The target is a bacterial DUF1491 family protein: MTDDRIPTEIWVTAVMRQCMTKGIPVTVAHKGAIAAGTVMVKIFVQGQGCKLLNQSRDENGNLGWMDIFDGSLVEERKADDYIRRTTSRDPDIWVVEVEDKSGANPFEGKVF

The starting binder is a nanobody, numbered sequentially along its chain: DVQLVESGGGLVQPGGSLRLSCAYSGSTDSIEELDWYRQAPGKERELVAGIERDDRTGADSTNYADSVKGRFTISRDSAKNTVYLQMNSLKPEDTAVYYCNAEVEIRRRLYDYWGQGTQVTVSS

A model of the two together, with the target as the first chain:
């Protein structure tokens, strides 16, 4: 039941541990609200650039991810600038960074 | 859409100065950041300077590549929809095509828009 989901901190911690088990470098770049913060994922695709996914809901209310750069990989400065602006406006969001040449979202789920 | 037109490039001697202008138009309220990039022959395009409004202070926030700090200044005149790059103490290694870039938010996504570029040549 997604509406009664576990606290965000616990969810992020579980995903980080899964990344570590798979040898995927992961860090929390910004800690957000423990219980109900939303998640943004920065995926550094070595040699190609960064993808940035923001937790969002589709038109039916189903949880998923919005690709901020609409499928483009961008230089890390552009992703980091967006992160800085967004966390300044909403400090409750979590930012998790991973390095993964596959570009996969460690949180899984639909990308809109 | 956002359109960008650069001007002000040219030939200058080492130690000289130039001021580049980038006139932007279209959906300008959606612009999140304005940047100058440059690309020298056979090299990758690199950031030179950027300017954005800092939400914390309401003032413009600027950033610069290490290679141009103290010599180049980015500024903008929002009433004229123009961003400037003042380039002082120019060196031969500053020779490049300079591009204006806008990061534009459309439906919560970010897109890059680019001008056609203006040539800067620093030569004796």
């Amino acid at each position: 039941m997604t509406d009664d989901r576990i606290p965000t901190e616990i969810w992020v911690t579980a995903v980080m541990r899964q990344c570590m088990t798979k040898g995927i470098p992961v860090t929390v770049a910004h800690k957000g609200a423990i219980a109900a913060g939303t998640v943004m994922v920065k995926i550094f695709v070595q040699g190609q650039g960064c993808k940035l996914l923001n937790q969002s809901r589709d038109e039916n209310g189903n949880l998923g991810w919005m690709d901020i750069f609409d499928g483009s990989l961008v230089e890390e400065r552009k992703a980091d600038d967006y992160i800085r602006r967004t966390t300044s406006r909403d400090p409750d969001i979590w930012v998790v960074e991973v390095e993964d040449k596959s570009g996969a979202n460690p949180f899984e789920g639909k990308v809109f | 859409d956002v359109q960008l037109v650069e001007s002000g490039g040219g030939l200058v001697q080492p130690g000289g100065s130039l001021r580049l202008s980038c006139a932007y138009s279209g959906s300008t309220d959606s612009i999140e950041e304005l940047d100058w990039y440059r690309q020298a022959p056979g090299k990758e395009r690199e950031l030179v300077a950027g300017i954005e409004r800092d939400d914390r202070t309401g003032a413009d926030s600027t950033n610069y590549a290490d290679s141009v700090k103290g010599r180049f200044t980015i500024s903008r005149d929002s009433a004229k929809n123009t961003v400037y790059l003042q380039m002082n103490s120019l060196k031969p290694e500053d020779t490049a095509v300079y591009y204006c870039n806008a990061e534009v938010e459309i439906r919560r996504r970010l897109y890059d828009y680019w001008g056609q570029g203006t040539q800067v040549t620093v030569s004796s």

All structures and binding effects here are predictions from computer-built interfaces, not measurements.

Is a mutant with p.Asp55Glu and p.Tyr111Arg predicted to bind more tightly than the starting design? The binder's Asp55, in CDR2, forms a salt bridge with target Arg89. Its Tyr111, in CDR3, lies against target Asp70 and hydrogen-bonds to it.

Result: No, predicted binding is far weaker. The mutant has no reliable docked position. Arginine might seem a natural partner for Asp70, but it may be a poor substitute for the ring's packing. Either swap could be responsible.

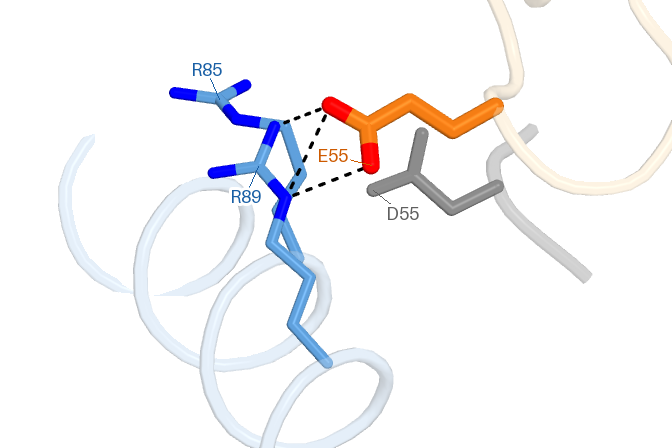
The p.Asp55Glu swap near target Arg85 and Arg89, with the old side chain gray, the new one orange and target residues blue. Dashes in these pictures mark polar contacts in a single prediction; the text goes by what most predictions agree on, which may be fewer bonds.

Would passing over p.Arg108Tyr with p.Tyr111Asn mean missing a better binder? In CDR3, Arg108 rests on Met66 in a target strand, and Tyr111 meets target Asp70.

Result: No, computed binding falls sharply, and the placement becomes uncertain. Asparagine can hydrogen-bond but has no ring to pack with, a possible cause that can't be separated from the swap at 108.

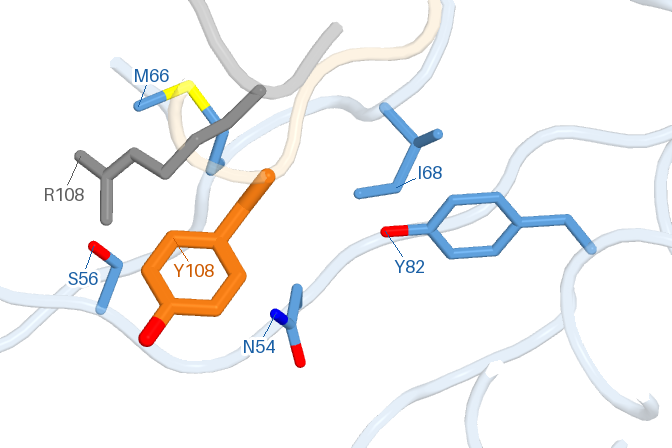
The p.Arg108Tyr swap near target Ser56, Met66 and Ile68.

Would p.Asp112Pro be preferred for engaging the target? The binder's Asp112, in CDR3, makes a salt bridge with Lys78 on a target helix.

Result: No, the starting design is predicted to bind far better. No convincing complex emerges. Proline removes the negative charge facing Lys78 and restricts the backbone, and both could hurt.

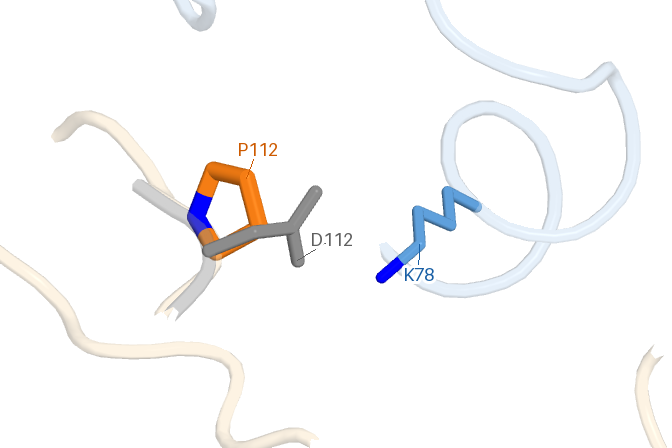
The p.Asp112Pro mutant laid onto the earlier design's pose, beside target Lys78.

Does p.Leu110Phe tighten predicted binding? The binder's Leu110 nestles against target Ile68, Phe69 and Tyr82, while its backbone hydrogen-bonds to that of Ile68.

Result: No, modelled binding is much weaker, with no dependable pose. The patch is hydrophobic, but a rigid ring may be too bulky to fit while the backbones stay paired.

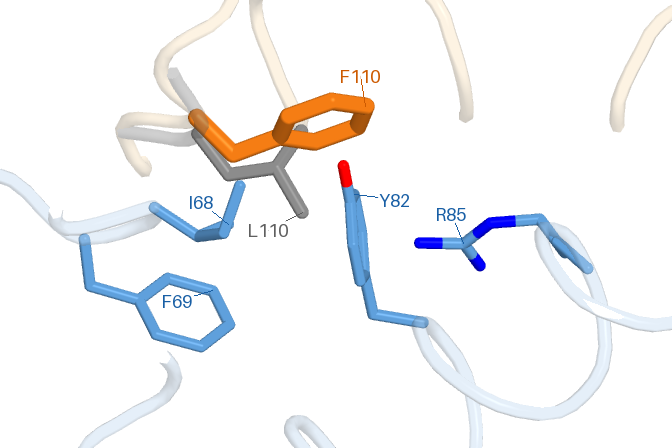
The p.Leu110Phe swap among target Ile68, Phe69 and Tyr82.

If we skip p.Glu32Tyr, do we miss a better binder? Glu32, in CDR1, forms salt bridges with Arg85 and Arg89 on the target helix.

Result: Yes, it is predicted to bind better, and it becomes the best design so far. Tyr32 makes no lasting target contact, and the binder's Glu103 loses its salt bridge to target Lys78, so the contacts don't explain the gain. The salt bridges from position 32 are apparently dispensable.

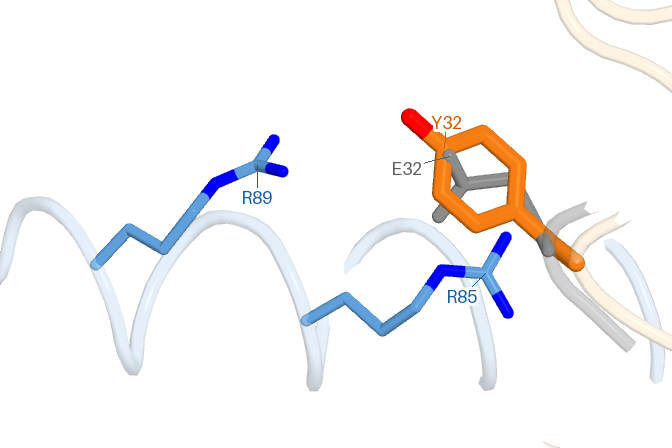
The p.Glu32Tyr swap near target Arg85 and Arg89.

Would adding p.Glu33Leu and p.Tyr111Ser give a preferred binder? Glu33, in CDR1, pairs with target Arg77 but also sits near the like-charged Asp81. Tyr111 still contacts target Asp70.

Result: No, the best design so far is expected to bind far better. The mutant can't be placed with confidence. Any relief of repulsion may be outweighed by losing the salt bridge, the tyrosine ring or both.

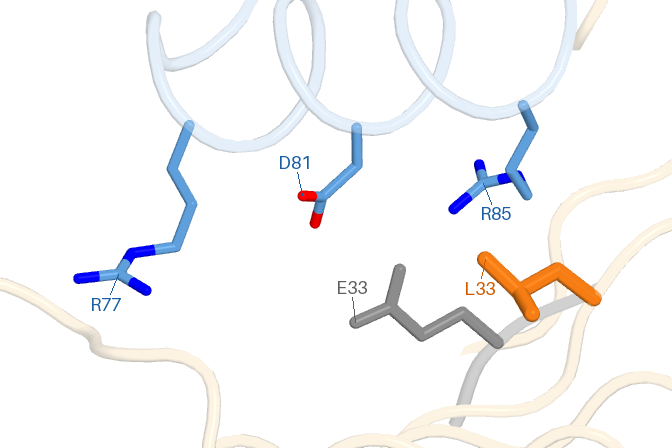
The p.Glu33Leu swap near target Arg77, Asp81 and Arg85.

Does the p.Asp112Phe mutant grip the target more tightly in the model? The binder's Asp112 now both leans on target Lys78 and pairs with its charge.

Result: No, predicted binding is far weaker, and the docking is unreliable. A ring could lie along a lysine's carbon chain, but like proline it offers no negative charge.

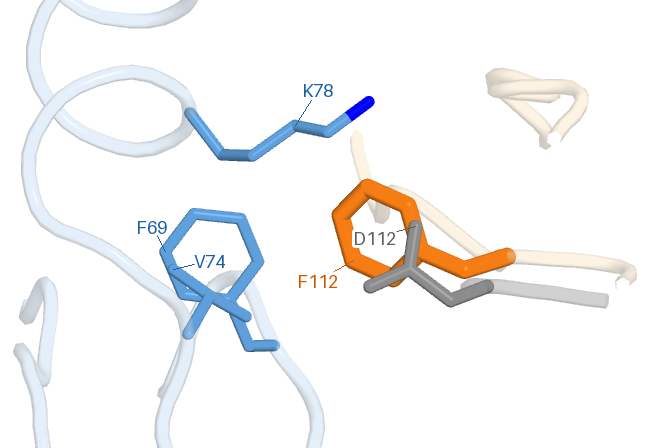
The p.Asp112Phe swap near target Phe69, Val74 and Lys78.

Would leaving out p.Leu110Val cost us a better binder? Leu110 still holds target Ile68, Phe69 and Tyr82.

Result: No, it is predicted to bind about the same, so leucine stays for now. Val110 keeps the packing and the backbone hydrogen bond, while the binder's Glu103 switches its salt bridge from target Arg85 to Lys78. A smaller branched side chain seems sufficient here.

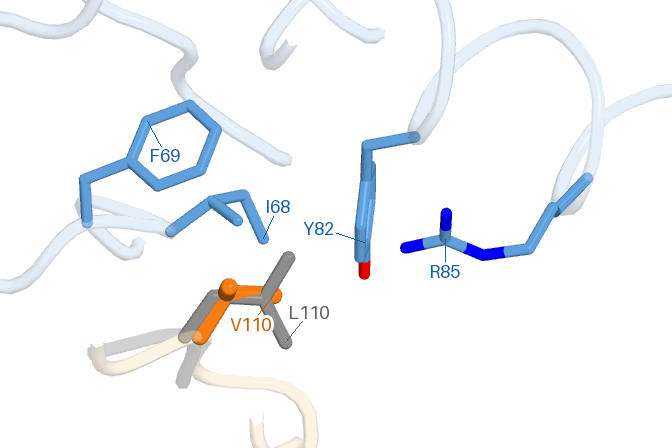
The p.Leu110Val swap among target Ile68, Phe69 and Tyr82.

Is p.Asp112Ser preferable to the best design so far? It puts a small, neutral side chain in place of the aspartate paired with target Lys78.

Result: No, the aspartate version is predicted to bind far better. Ser112 only grazes Lys78, and the binder's Glu103 turns from target Arg85 to that lysine without rescuing the design. With proline, phenylalanine and serine all faring badly, the missing charge is the likeliest shared cause.

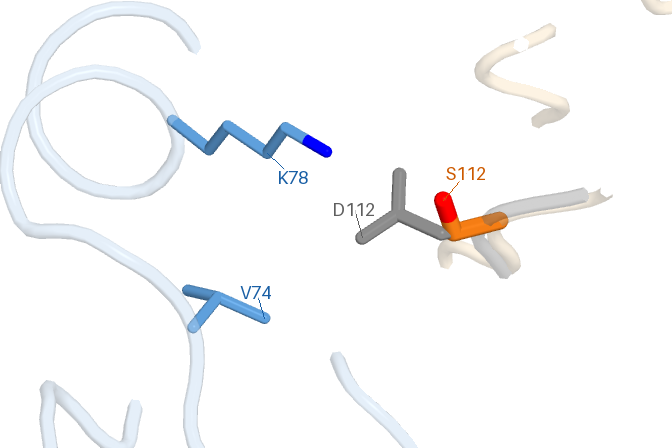
The p.Asp112Ser swap near target Val74 and Lys78.

Do p.Glu33Trp and p.Glu52Tyr together strengthen predicted binding? Glu33 pairs with target Arg77, and Glu52, in CDR2, forms salt bridges with target Arg84 and Arg85.

Result: No, computed binding is much weaker, and no trustworthy pose appears. Large aromatics replace acids facing an arginine-rich helix, so lost charge pairing and crowding are both plausible.

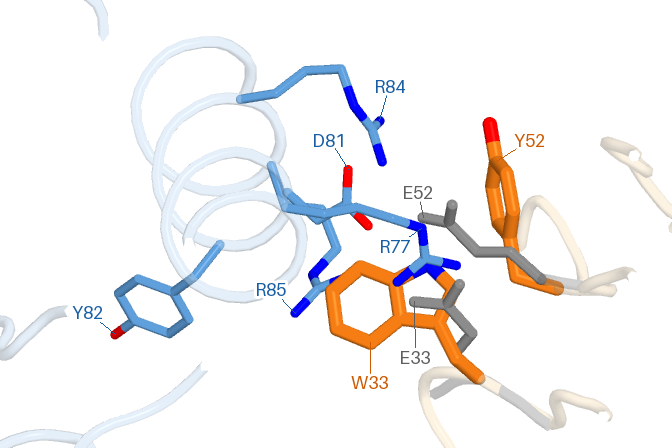
The p.Glu33Trp and p.Glu52Tyr mutant laid onto the earlier design's pose, near target Arg77, Asp81, Arg84 and Arg85.

Would dropping p.Ser30Gly with p.Tyr32Leu mean overlooking a better binder? Neither of these CDR1 residues has a persistent contact with the target.

Result: Yes, the pair is predicted to bind better, and both swaps carry forward. Gly30 stays out of contact and Leu32 just brushes target Arg85. Glycine's flexibility or leucine's smaller size might help the loop settle, but such sparse contacts explain little.

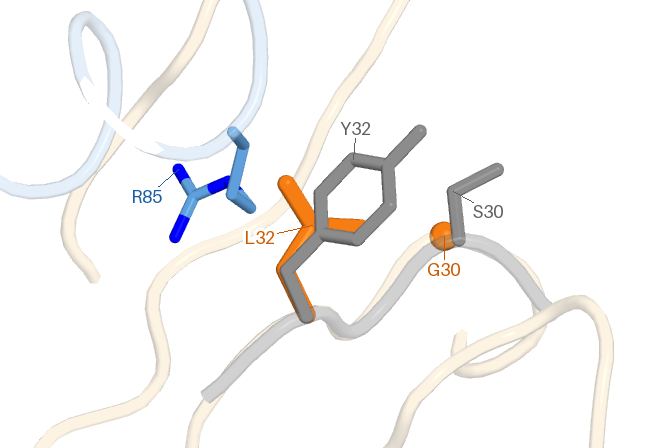
The p.Tyr32Leu and p.Ser30Gly swaps, with target Arg85.

Would a mutant with p.Arg56Lys and p.Leu110Val be preferred? The binder's Arg56, in CDR2, has no regular partner, while Leu110 sits against target Ile68, Phe69 and Tyr82.

Result: Yes, it is expected to bind better and becomes the best design so far. Lys56 hydrogen-bonds to target Ser88, and Val110 keeps leucine's contacts. The binder's Leu32 and Glu103 also settle against target Arg85 and Lys78, respectively. Valine alone made little difference earlier, which points toward the lysine or the combination, though lysine is never tried alone.

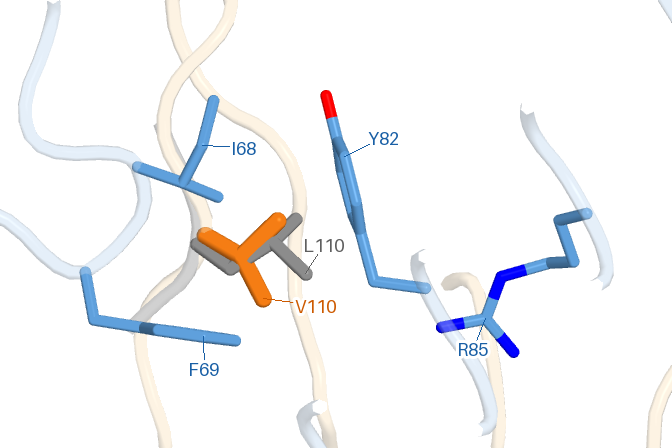
The p.Leu110Val swap with target Ile68, Phe69, Tyr82 and Arg85.

Is binding predicted to tighten with p.Glu33Phe and p.Asp112Asn? The binder's Glu33 is now left with only its proximity to target Asp81, while Asp112 keeps its salt bridge to target Lys78.

Result: No, predicted binding is far weaker. Yet the contacts look attractive: Phe33 lies against target Asp81 and Arg85, Asn112 hydrogen-bonds to Lys78, and the binder's Asp35 and Glu103 gain salt bridges to that lysine. Asparagine is nearly aspartate's shape without the charge, so the loss fits the other swaps at 112, although Phe33 may contribute.

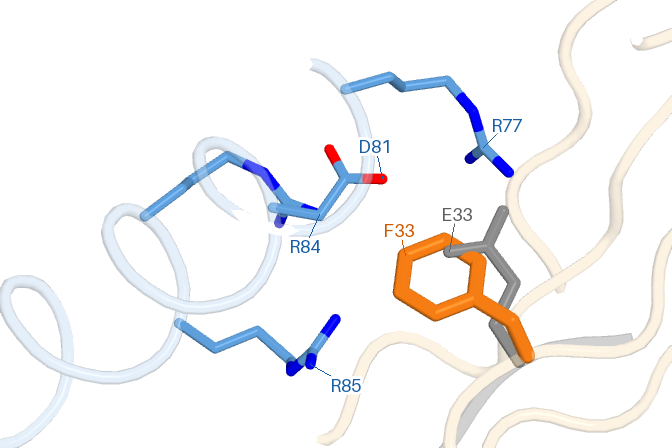
The p.Glu33Phe swap near target Arg77, Asp81, Arg84 and Arg85.

Would setting aside p.Glu105Asp with p.Val110Gly lose us a better binder? In CDR3, Glu105 only skims target Tyr82, whereas Val110 packs against it and against Ile68 and Phe69.

Result: No, modelled binding drops steeply, and the pose is uncertain. Glycine leaves no side chain for the hydrophobic patch and may loosen the paired backbone. That makes it the likelier culprit, though it isn't tested alone.

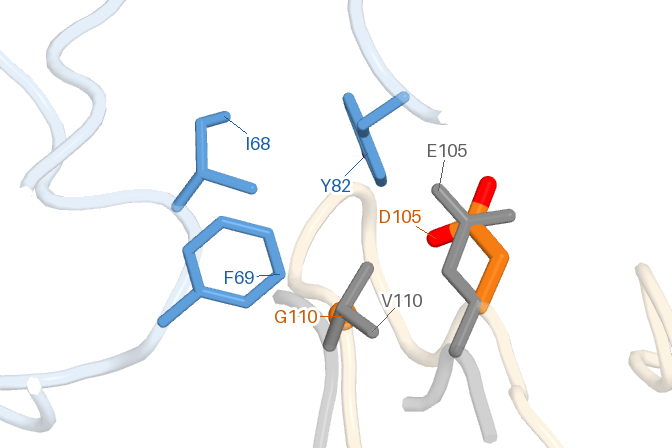
The p.Val110Gly and p.Glu105Asp swaps near target Ile68, Phe69 and Tyr82.

Would p.Arg109Asn with p.Val110Gly engage the target better? The binder's Arg109 lies against target Met66 and Asp70, forms a salt bridge with Asp70, and hydrogen-bonds to the backbone of target Asp67 and Phe112. Val110 covers the neighboring hydrophobic patch.

Result: No, the best design so far is predicted to bind far better. The mutant finds no credible position. Asparagine lacks arginine's reach and charge, but the accompanying glycine leaves its share of the loss unknown.

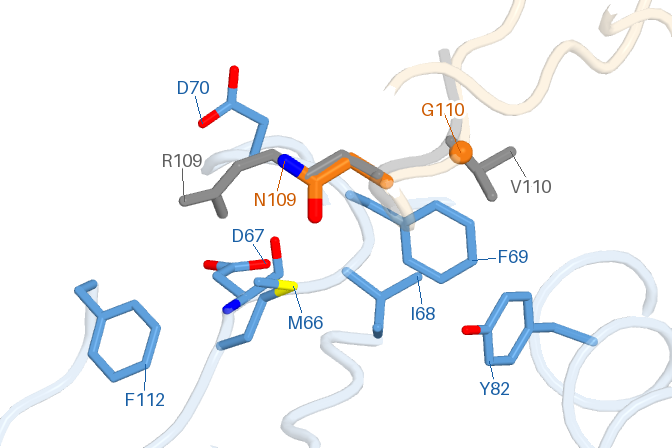
The p.Arg109Asn and p.Val110Gly mutant laid onto the earlier design's pose, near target Met66, Asp67, Ile68, Asp70 and Phe112.

Do p.Glu52Gly and p.Val110Leu give tighter predicted binding? Glu52 pairs with target Arg84 and Arg85, and Val110 touches target Ile68, Phe69 and Tyr82.

Result: No, computed binding is much weaker. Leu110 retains valine's contacts, but Gly52 no longer engages the target. The binder's Leu32, Lys56 and Glu103 also lose contacts along the helix. Since leucine served well earlier, removing the acid at 52 is the more probable cause.

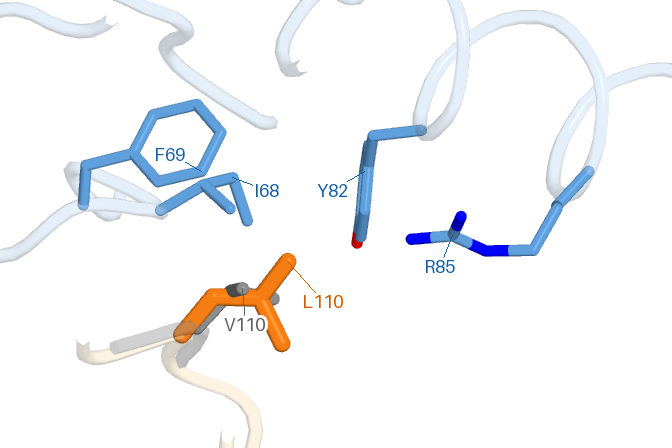
The p.Val110Leu swap beside target Ile68, Phe69, Tyr82 and Arg85.

If we discard p.Leu32Arg with p.Val110Leu, does a better binder go with it? Leu32 rests on target Arg85, and Val110 on the patch around target Phe69.

Result: No, predicted binding declines sharply. Leu110 again keeps the usual contacts, but Arg32 brings a positive charge close to Arg85. The binder's Asp55 and Lys56 lose their bonds to target Arg89 and Ser88, and its Tyr37 stops packing against target Glu75. Repulsion from the helix is a reasonable explanation.

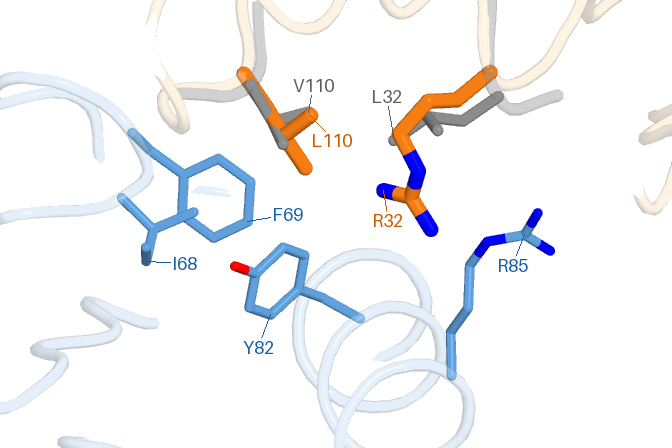
The p.Val110Leu and p.Leu32Arg swaps, with target Ile68, Phe69, Tyr82 and Arg85.

Would p.Leu32Trp with p.Arg108Glu be the preferred binder? Leu32 contacts target Arg85, while Arg108 lies on target Met66 and hydrogen-bonds to target Ser56.

Result: No, the best design so far is predicted to bind better, though by less than in the other losses. Trp32 spreads across target Asp81 and Arg85, and Glu108 keeps Met66 but loses Ser56. The binder's Asp55 gains a salt bridge to Arg85, while Glu103 trades that arginine for target Lys78. The lost hydrogen bond or the added bulk could be responsible.

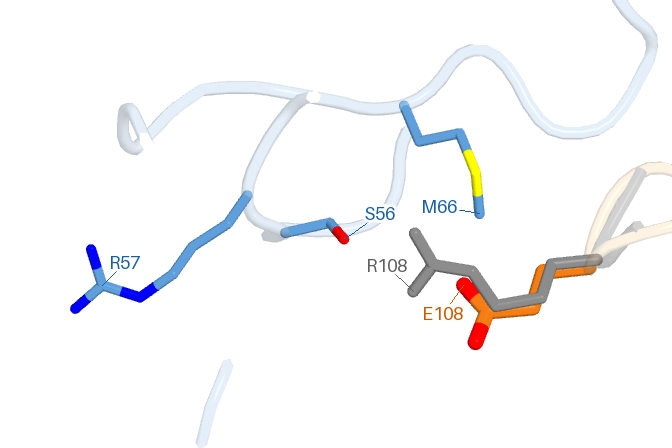
The p.Arg108Glu swap near target Ser56, Arg57 and Met66.

The best design overall carries p.Ser30Gly, p.Glu32Leu, p.Arg56Lys and p.Leu110Val. It has a confidently modelled interface and is predicted to bind far better than the starting nanobody.

Its sequence is: DVQLVESGGGLVQPGGSLRLSCAYSGSTDGILELDWYRQAPGKERELVAGIERDDKTGADSTNYADSVKGRFTISRDSAKNTVYLQMNSLKPEDTAVYYCNAEVEIRRRVYDYWGQGTQVTVSS

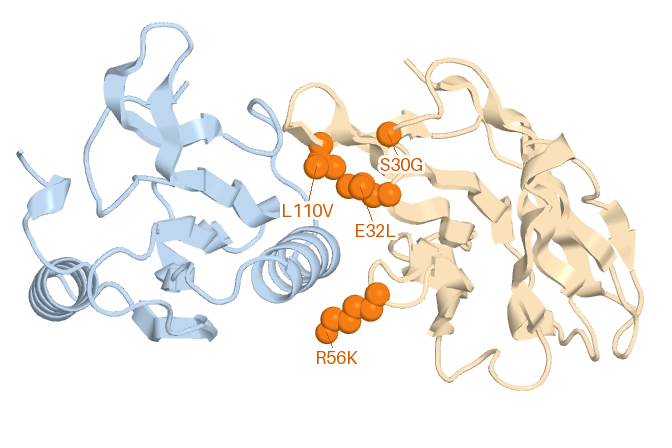
The whole final complex, with the target pale blue, the binder pale orange and side chains that differ from the start as orange spheres.

For this target, the predictions favor a CDR3 that pairs its backbone with target Ile68 and offers a modest aliphatic side chain, valine or leucine, at binder position 110. Phenylalanine there is disfavored, and probably glycine too. On either side, they favor keeping Arg108 on target Met66, and Arg109 and Tyr111 at target Asp70, although these are only changed in combination.

Along the target's positively charged helix, the predictions favor well-placed acids. The clearest is the binder's Asp112 facing Lys78, followed by Glu52 facing Arg84 and Arg85, with Glu103 and Asp55 adding salt bridges to Arg85 and Arg89. Not every acid is needed: binder position 32 does best with leucine against Arg85, and the best design also has Lys56 reaching target Ser88. The models argue against neutralizing binder position 112 or 52 and against putting a positive charge at 32. They give no support to hydrophobic replacements for Glu33, even when these add contacts.